# Nanobody variants against regulatory protein RecX

Target, RecX from Eubacteriales: MKEWQQEEHREQKMYAGADGDAVPEEFREARNKGLYYLQFSGKTENEMRKKLAEQGFSPASVEDALLFLKHYRYLDDEDYARRYVEKNDHKKSIRQMKFDLRQKGVSDDLVEMVFEDMEVDESAQILGLLRKKNYDPEEPDPAKRQKIYAFLARKGFSYEAINSAMKQWE

Starting nanobody, numbered sequentially along the chain: QLQLVESGGGLVQAGGSMRLSCAASGFTNIFNMGWHRQAPGKQRELVAKIFGGRPYVDDSVKGRFTISRDNTKNTVYLQMNSLKVEDTAVYYCAALQFIGEELFEYWGQGTQVTVSS

Predicted structure:
Amino acid sequence: MKEWQQEEHREQKMYAGADGDAVPEEFREARNKGLYYLQFSGKTENEMRKKLAEQGFSPASVEDALLFLKHYRYLDDEDYARRYVEKNDHKKSIRQMKFDLRQKGVSDDLVEMVFEDMEVDESAQILGLLRKKNYDPEEPDPAKRQKIYAFLARKGFSYEAINSAMKQWE
Amino acid sequence: QLQLVESGGGLVQAGGSMRLSCAASGFTNIFNMGWHRQAPGKQRELVAKIFGGRPYVDDSVKGRFTISRDNTKNTVYLQMNSLKVEDTAVYYCAALQFIGEELFEYWGQGTQVTVSS
């Protein structure tokens, strides 16, 4: 049985959380190691799982630590994703940012929700690249038009974003 | 020698604002500081914290409370706006520190916040 509130002292040796007394030593060590890593950088749940497994903690202790860290809000994939987008939305396409977040282990549903909420606008990036490539909306050579389009597509911009930015060209 | 000193509590009318401060002394490398509160008859609950430079504010007070840290004074602040009667509690400052590989938790004495209707 876990009873947190009556075991708390003003100067506890350990961050007791809800169940410090009943937690096996390896589980307590994994929780503490997770907190230790989070001092230096934020991590996704998947990144923390990998980091703790690399330290040799058993799967059971790793999963316990992840539940602990999530319960006490030390891990939060939504917060991670939002901060990632804030840092990168002027430097990367929406597609690239979604790919990066998925590679870090953020769930597909959460990635889509974050981008829907934040309403990232790629227009400034695309317009800057069009200027760099000397885009001419009246270019008669279809091969030259296709090269610019292919370049932007390789950068990860969608057809809709490219066309929308091209309509704003002046 | 390690000490957390809260200040700024008191009585405020609903809808009002209040700022709590927690000054830390004797610590070498505080990496996690935050605020908890305990209303009469209730369990102590996390309100807000700064961990690894990242602020977190509990959903129950998000949009109304803001936590910040003064890098030069080793002090953390809780700005409380749009206060409600249910915010009435003793507010405690807490800090976590690793000494070697061991984790230690430190608490202040608490400061009363009373929100009147």
């Amino acid at each position: 049985m876990k009873e947190w509130q009556q075991e708390e002292h003003r100067e506890q040796k350990m961050y007791a959380g809800a169940d410090g007394d009943a937690v096996p030593e390896e589980f307590r060590e994994a929780r503490n190691k997770g907190l230790y890593y989070l001092q230096f950088s934020g991590k996704t749940e998947n990144e923390m799982r990998k980091k703790l497994a690399e330290q040799g903690f058993s799967p059971a202790s790793v999963e316990d630590a992840l539940l602990f860290l999530k319960h006490y809000r030390y891990l939060d994939d939504e917060d991670y994703a939002r901060r990632y987008v804030e840092k990168n939305d002027h430097k990367k396409s929406i597609r690239q940012m979604k790919f990066d977040l998925r590679q870090k282990g953020v769930s597909d549903d959460l990635v889509e929700m974050v981008f829907e909420d934040m309403e990232v606008d790629e227009s400034a990036q695309i317009l800057g690249l069009l200027r760099k490539k000397n885009y001419d909306p009246e270019e008669p050579d279809p091969a030259k038009r296709q090269k610019i389009y292919a370049f932007l597509a390789r950068k990860g911009f969608s057809y809709e974003a490219i066309n929308s930015a091209m309509k704003q060209w002046e | 020698q390690l000490q957390l000193v809260e200040s700024g509590g008191g009585l405020v009318q609903a809808g009002g604002s209040m700022r709590l401060s927690c000054a830390a002394s004797g610590f070498t490398n505080i990496f996690n500081m935050g605020w908890h509160r305990q209303a009469p008859g209730k369990q102590r609950e996390l309100v807000a914290k700064i961990f690894g430079g990242r602020p977190y504010v509990d959903d129950s007070v998000k949009g109304r409370f803001t936590i910040s840290r003064d890098n030069t004074k080793n002090t953390v602040y809780l700005q409380m706006n749009s206060l409600k009667v249910e915010d009435t509690a003793v507010y405690y400052c807490a800090a976590l520190q690793f000494i070697g590989e061991e984790l230690f938790e430190y608490w202040g004495q608490g400061t009363q916040v009373t929100v009147s209707s």

All structures and binding effects here are computed rather than measured.

## F to R at position 51, Y to S at position 56

Binder F51 rests against target L38 and Y74, while binder Y56 hydrogen-bonds to target R73. What happens when both rings go?

The candidate is predicted to bind far worse than the starting baseline and has no reliable pose. Lost aromatic packing is a likely cause.

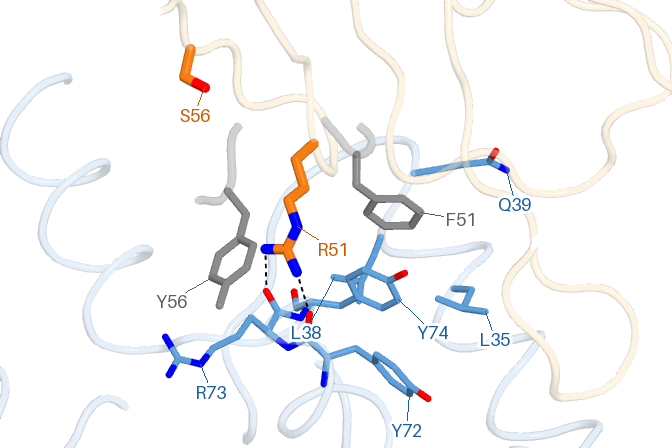
F to R at position 51 and Y to S at position 56 (old side chains gray, new orange), with target L38, R73 and Y74 (blue). In every panel, a dashed line is a polar contact in that particular model; only those that persist from model to model count as bonds in the text.

## F to E at position 51, L to I at position 96, E to D at position 105

Binder F51 meets target L38 and Y74; binder L96 and E105 touch target Y15. How do these replacements fare?

Predicted binding is far worse, with no dependable placement. A charge may suit the greasy patch at 51 poorly, though the other mutations could contribute.

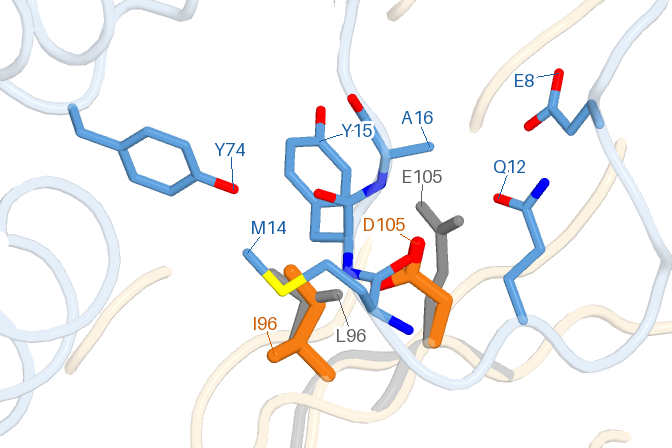
L to I at position 96 and E to D at position 105, overlaid on the baseline pose with target Y15.

## G to P at position 52, F to M at position 98, F to L at position 104

Binder G52 grazes target L38 and Q39, F98 covers target N32, L35, Y36 and Q39, and F104 touches target K13. What does a stiffer, less aromatic binder do?

It is predicted to bind worse, and its pose is uncertain. Methionine may cover the target helix less well than a flat ring.

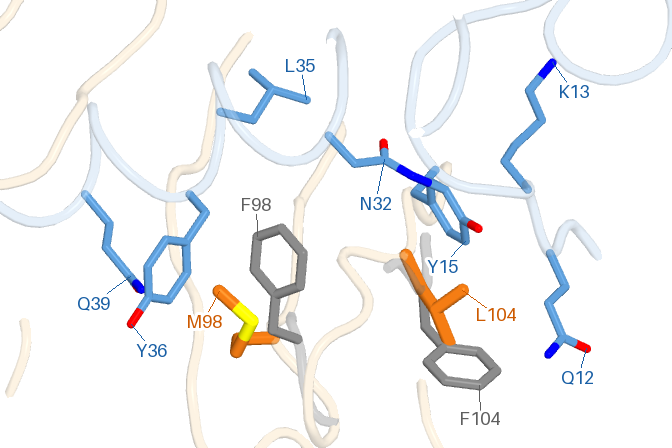
F to M at position 98 and F to L at position 104, with target K13, L35 and Y36.

## I to V at position 99, E to D at position 102

Neither binder residue holds a steady target contact. Does shortening them matter?

This candidate is predicted to bind better and becomes the baseline. Binder D102 touches target M14, N29 hydrogen-bonds to target Q39, and L103 gains packing with target L35 and a backbone hydrogen bond to target N32. Shorter side chains may let CDR3 settle closer.

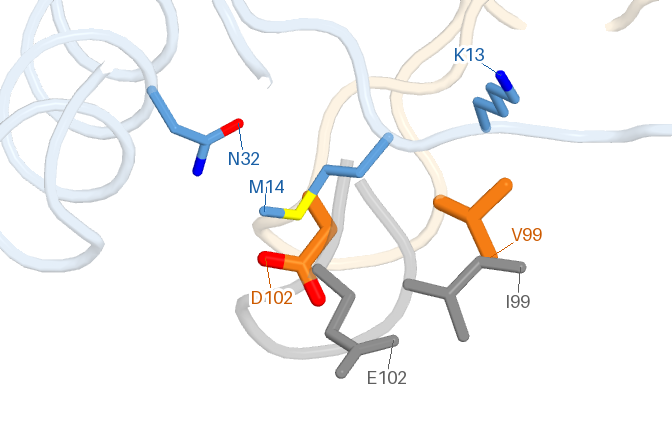
I to V at position 99 and E to D at position 102, with target K13, M14 and N32.

## F to H at position 98, F to Y at position 104

Binder F98 lies on target L35, Y36 and Q39, and F104 on target M14. How do more polar rings compare?

The result is predicted to bind far worse, without a trustworthy pose. Burying polar groups against largely nonpolar neighbors may be costly.

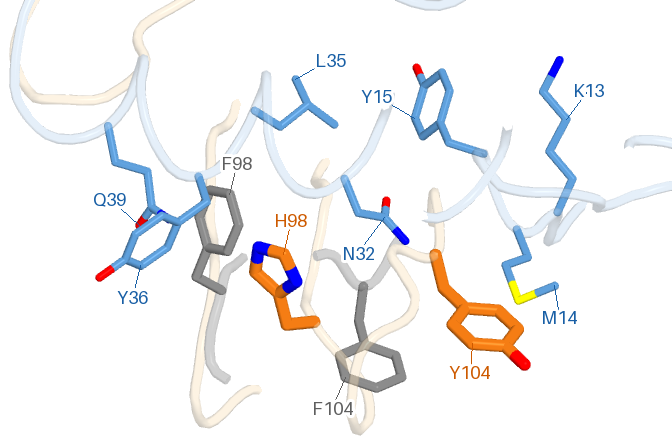
F to H at position 98 and F to Y at position 104, with target M14, L35 and Y36.

## N to G at position 32, G to Y at position 100, Y to P at position 106

Binder N32 hydrogen-bonds to target Y74, G100 brushes target Y36, and Y106 touches target Q12. What follows from changing all three?

Binding is predicted to be much worse, and no clear pose emerges. Glycine cannot make a side-chain hydrogen bond, and the other mutations may distort CDR3.

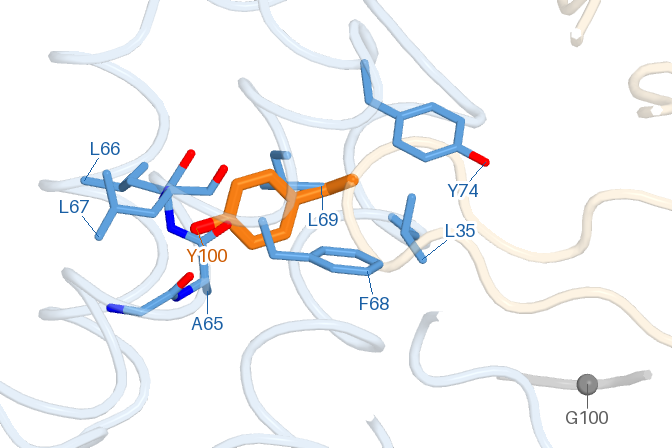
G to Y at position 100, overlaid on the baseline pose with target L35, F68 and Y74.

## G to D at position 100, E to M at position 105

Binder G100 skims target Y36, while E105 touches target Y15 and pairs backbones with target K13. What does relocating a negative charge do?

The candidate is predicted to bind far worse and cannot be placed reliably. The loop may need glycine's flexibility at 100.

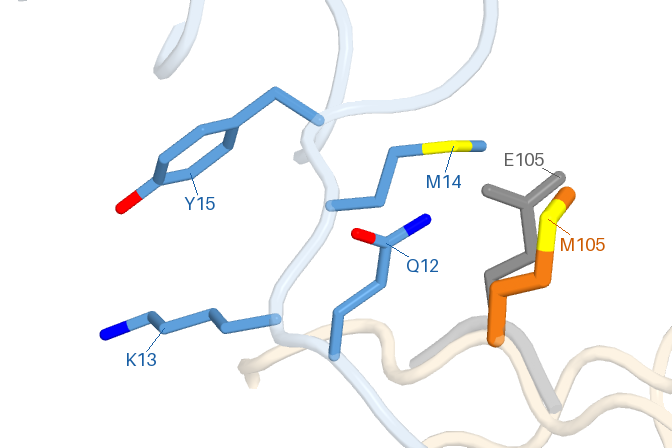
E to M at position 105, with target K13 and Y15.

## F to Y at position 31, Y to T at position 56, Y to E at position 106

Binder F31 nestles among target L35, L38, Q39 and Y74; Y56 meets target R73, and Y106 target Q12. How does added polarity fare?

Predicted binding is worse, and the pose moves. Binder E106 and D59 form salt bridges with target R10 and R73 respectively, but Y31 keeps only target Q39, and hydrogen bonds to target N32 and Q39 disappear. These losses probably outweigh the new charge pairs.

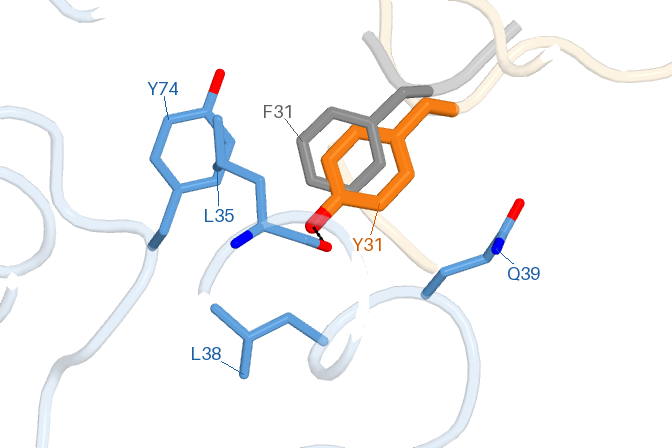
F to Y at position 31, with target L35, L38, Q39 and Y74.

## F to L at position 31, G to I at position 52, L to A at position 96

Binder F31 fills that same patch, G52 has no stable partner, and L96 touches target Y15. What comes of redistributing nonpolar bulk?

This version is predicted to bind far worse, with its pose unresolved. Leucine may underfill the patch, or isoleucine may crowd CDR2.

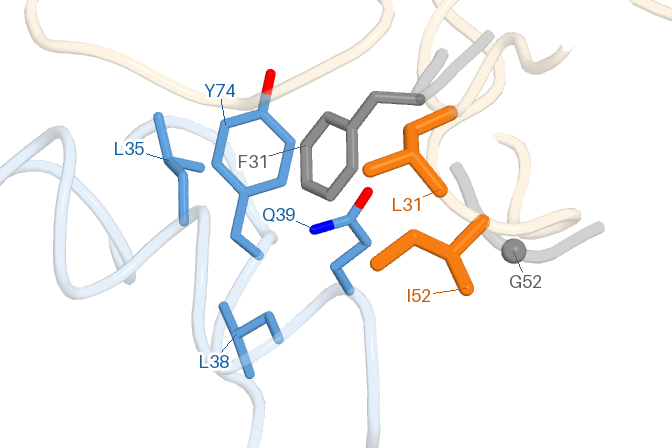
F to L at position 31 and G to I at position 52, overlaid on the baseline pose with target L38 and Y74.

## R to G at position 54, E to V at position 101

Binder R54 pairs with target D79, close to the like-charged target R83. Binder E101 pairs with target K33 and contacts target N32 and Y36. What if both charges go?

The candidate is predicted to bind worse. In a shifted pose, binder P55 gains a backbone hydrogen bond to target R83, but G54 lacks lasting contacts and V101 only grazes target N32. Losing the salt bridges likely hurts.

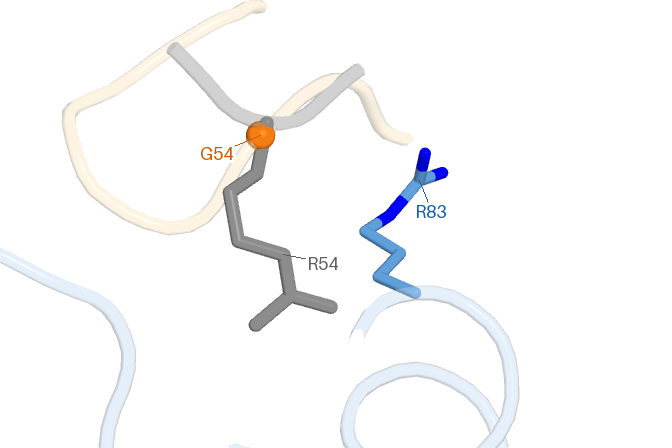
R to G at position 54 with target R83, the baseline binder overlaid on the new pose.

## N to D at position 32

Binder N32 hydrogen-bonds to target Y74. How does an acid of similar shape compare?

It is predicted to bind better, so D32 joins the baseline. It keeps the bond and adds packing against target Y74, although hydrogen bonds to target N32 and Q39 are lost elsewhere. A carboxylate may accept the tyrosine's hydrogen bond more strongly.

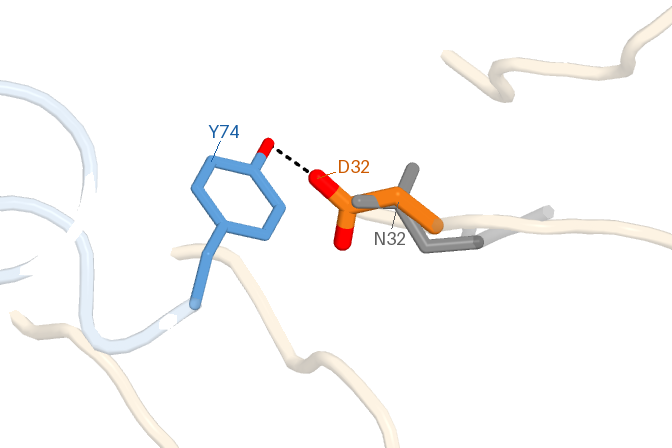
N to D at position 32, with target Y74.

## F to M at position 31, G to M at position 100, E to Y at position 101

Binder F31 spans target L35, L38, Q39 and Y74, while G100 and E101 border target Y36. What do two methionines and a tyrosine bring?

Far worse binding is predicted. The pose changes, binder M31 keeps only target L35 and Q39, and R54 loses target D79. Gains, including binder F51 against target L35 and L38, apparently fail to compensate.

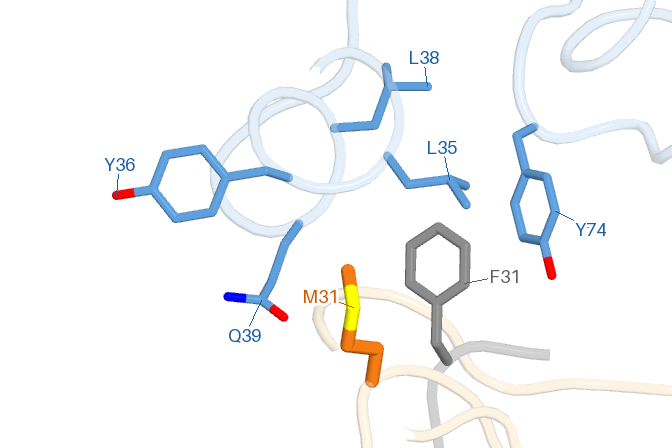
F to M at position 31, with target L35, L38, Q39 and Y74.

## L to Y at position 103

Binder L103 leans on target Y15. What does a larger side chain do here?

The candidate is predicted to bind worse, even though Y103 adds packing with target N32 and L35 and a hydrogen bond to the former. The local contacts do not explain this. The pose shifts and binder R54 loses packing with target D79, so the cost may lie elsewhere.

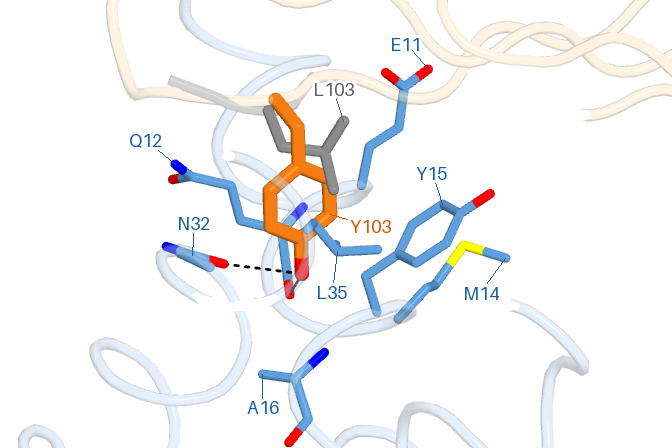
L to Y at position 103, with target Y15, N32 and L35.

## K to M at position 49, F to I at position 51, R to I at position 54

Binder K49 and R54 hydrogen-bond to the target backbone across Y72 to Y74, R54 pairs with target D79, and F51 touches target Y74. How does a more aliphatic CDR2 fare?

It is predicted to bind far worse, with no settled pose. These side chains cannot replace the polar bonds, which probably matters.

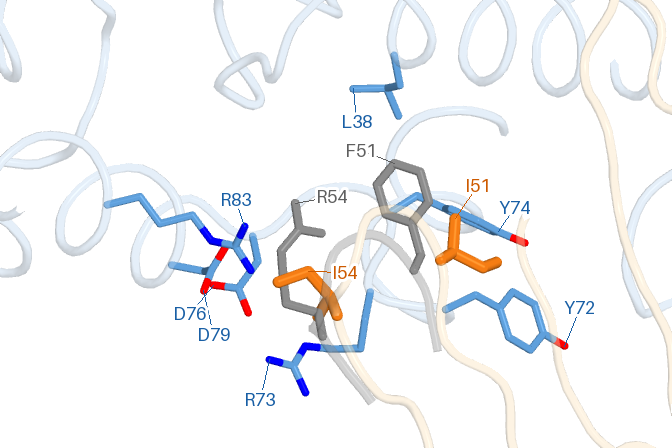
F to I at position 51 and R to I at position 54, overlaid on the baseline pose with target Y74 and D79.

## F to W at position 104, E to L at position 105

Binder F104 touches target Q12, and E105 pairs backbones with target K13. What does extra hydrophobic bulk do?

Predicted binding is worse. Binder W104 reaches target Q12 and K13, and L105 pairs backbones with target Q12. The pose moves, and lost packing against target Y36 and M14 may be the price.

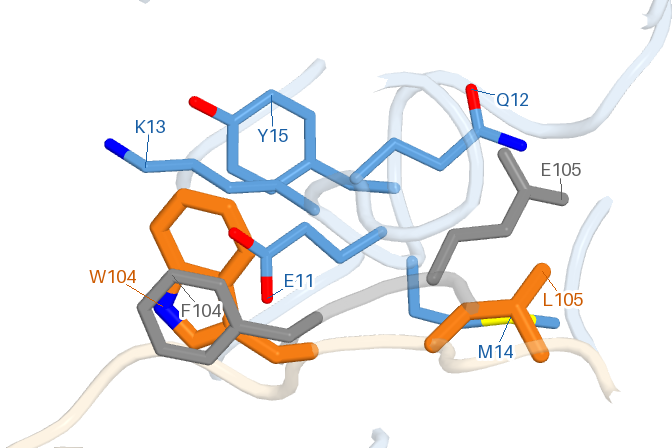
F to W at position 104 and E to L at position 105, with target Q12 and K13.

## V to Y at position 57, L to E at position 96, F to V at position 104

Binder V57 has no regular partner, L96 touches target Y15, and F104 meets target Q12. How does this combination compare?

The candidate is predicted to bind better, and all three mutations enter the baseline. In a shifted pose, binder V104 meets target R10, E96 grazes target Y74, and Y57 remains unengaged. Binder E101 regains its backbone bond to target N32, while K49 loses its bond to target Y72. These contacts offer no clear explanation.

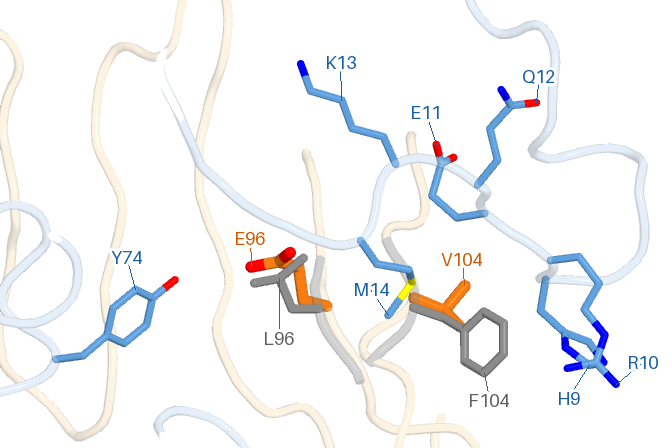
L to E at position 96 and F to V at position 104, with target R10, Q12 and Y74.

## F to L at position 31, R to I at position 54, P to D at position 55

Binder F31 occupies the patch around target L35, R54 bonds to target R73, Y74 and D79, and P55's backbone bonds to target R73. What follows from replacing them?

This candidate is predicted to bind much worse and lacks a credible pose. Losing both the ring and the arginine's bonds is a plausible cause.

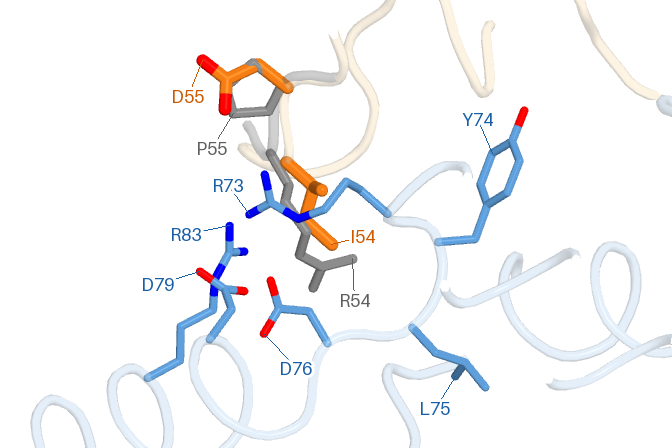
R to I at position 54 and P to D at position 55, overlaid on the baseline pose with target R73, Y74 and D79.

## The best design and what the predictions favor

The top-ranked sequence: QLQLVESGGGLVQAGGSMRLSCAASGFTNIFDMGWHRQAPGKQRELVAKIFGGRPYYDDSVKGRFTISRDNTKNTVYLQMNSLKVEDTAVYYCAAEQFVGEDLVEYWGQGTQVTVSS

It carries D32, Y57, E96, V99, D102 and V104 and is predicted to bind far better than the start, with moderate confidence in the modelled interface.

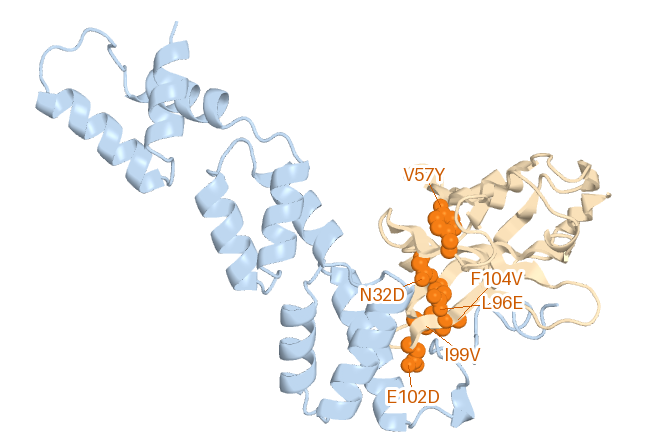
The final complex, with the target pale blue, the binder pale orange and the changed side chains as orange spheres.

The predictions favor phenylalanines at binder positions 31, 51 and 98, together covering target Y74 and the helix face of L35, Y36, L38 and Q39. Around them, they favor aspartate at 32 and lysine at 49 bonding to target Y74, arginine at 54 reaching target D79, tyrosine at 56 along target H71 to R73, and glutamate at 101 pairing with target K33.

They disfavor replacing those rings, removing the arginine at 54 or the glycine at 100, and enlarging 103 or 104. Only the mutations to D32 and Y103 are tested alone, so the other preferences are inferred from combinations and modelled contacts.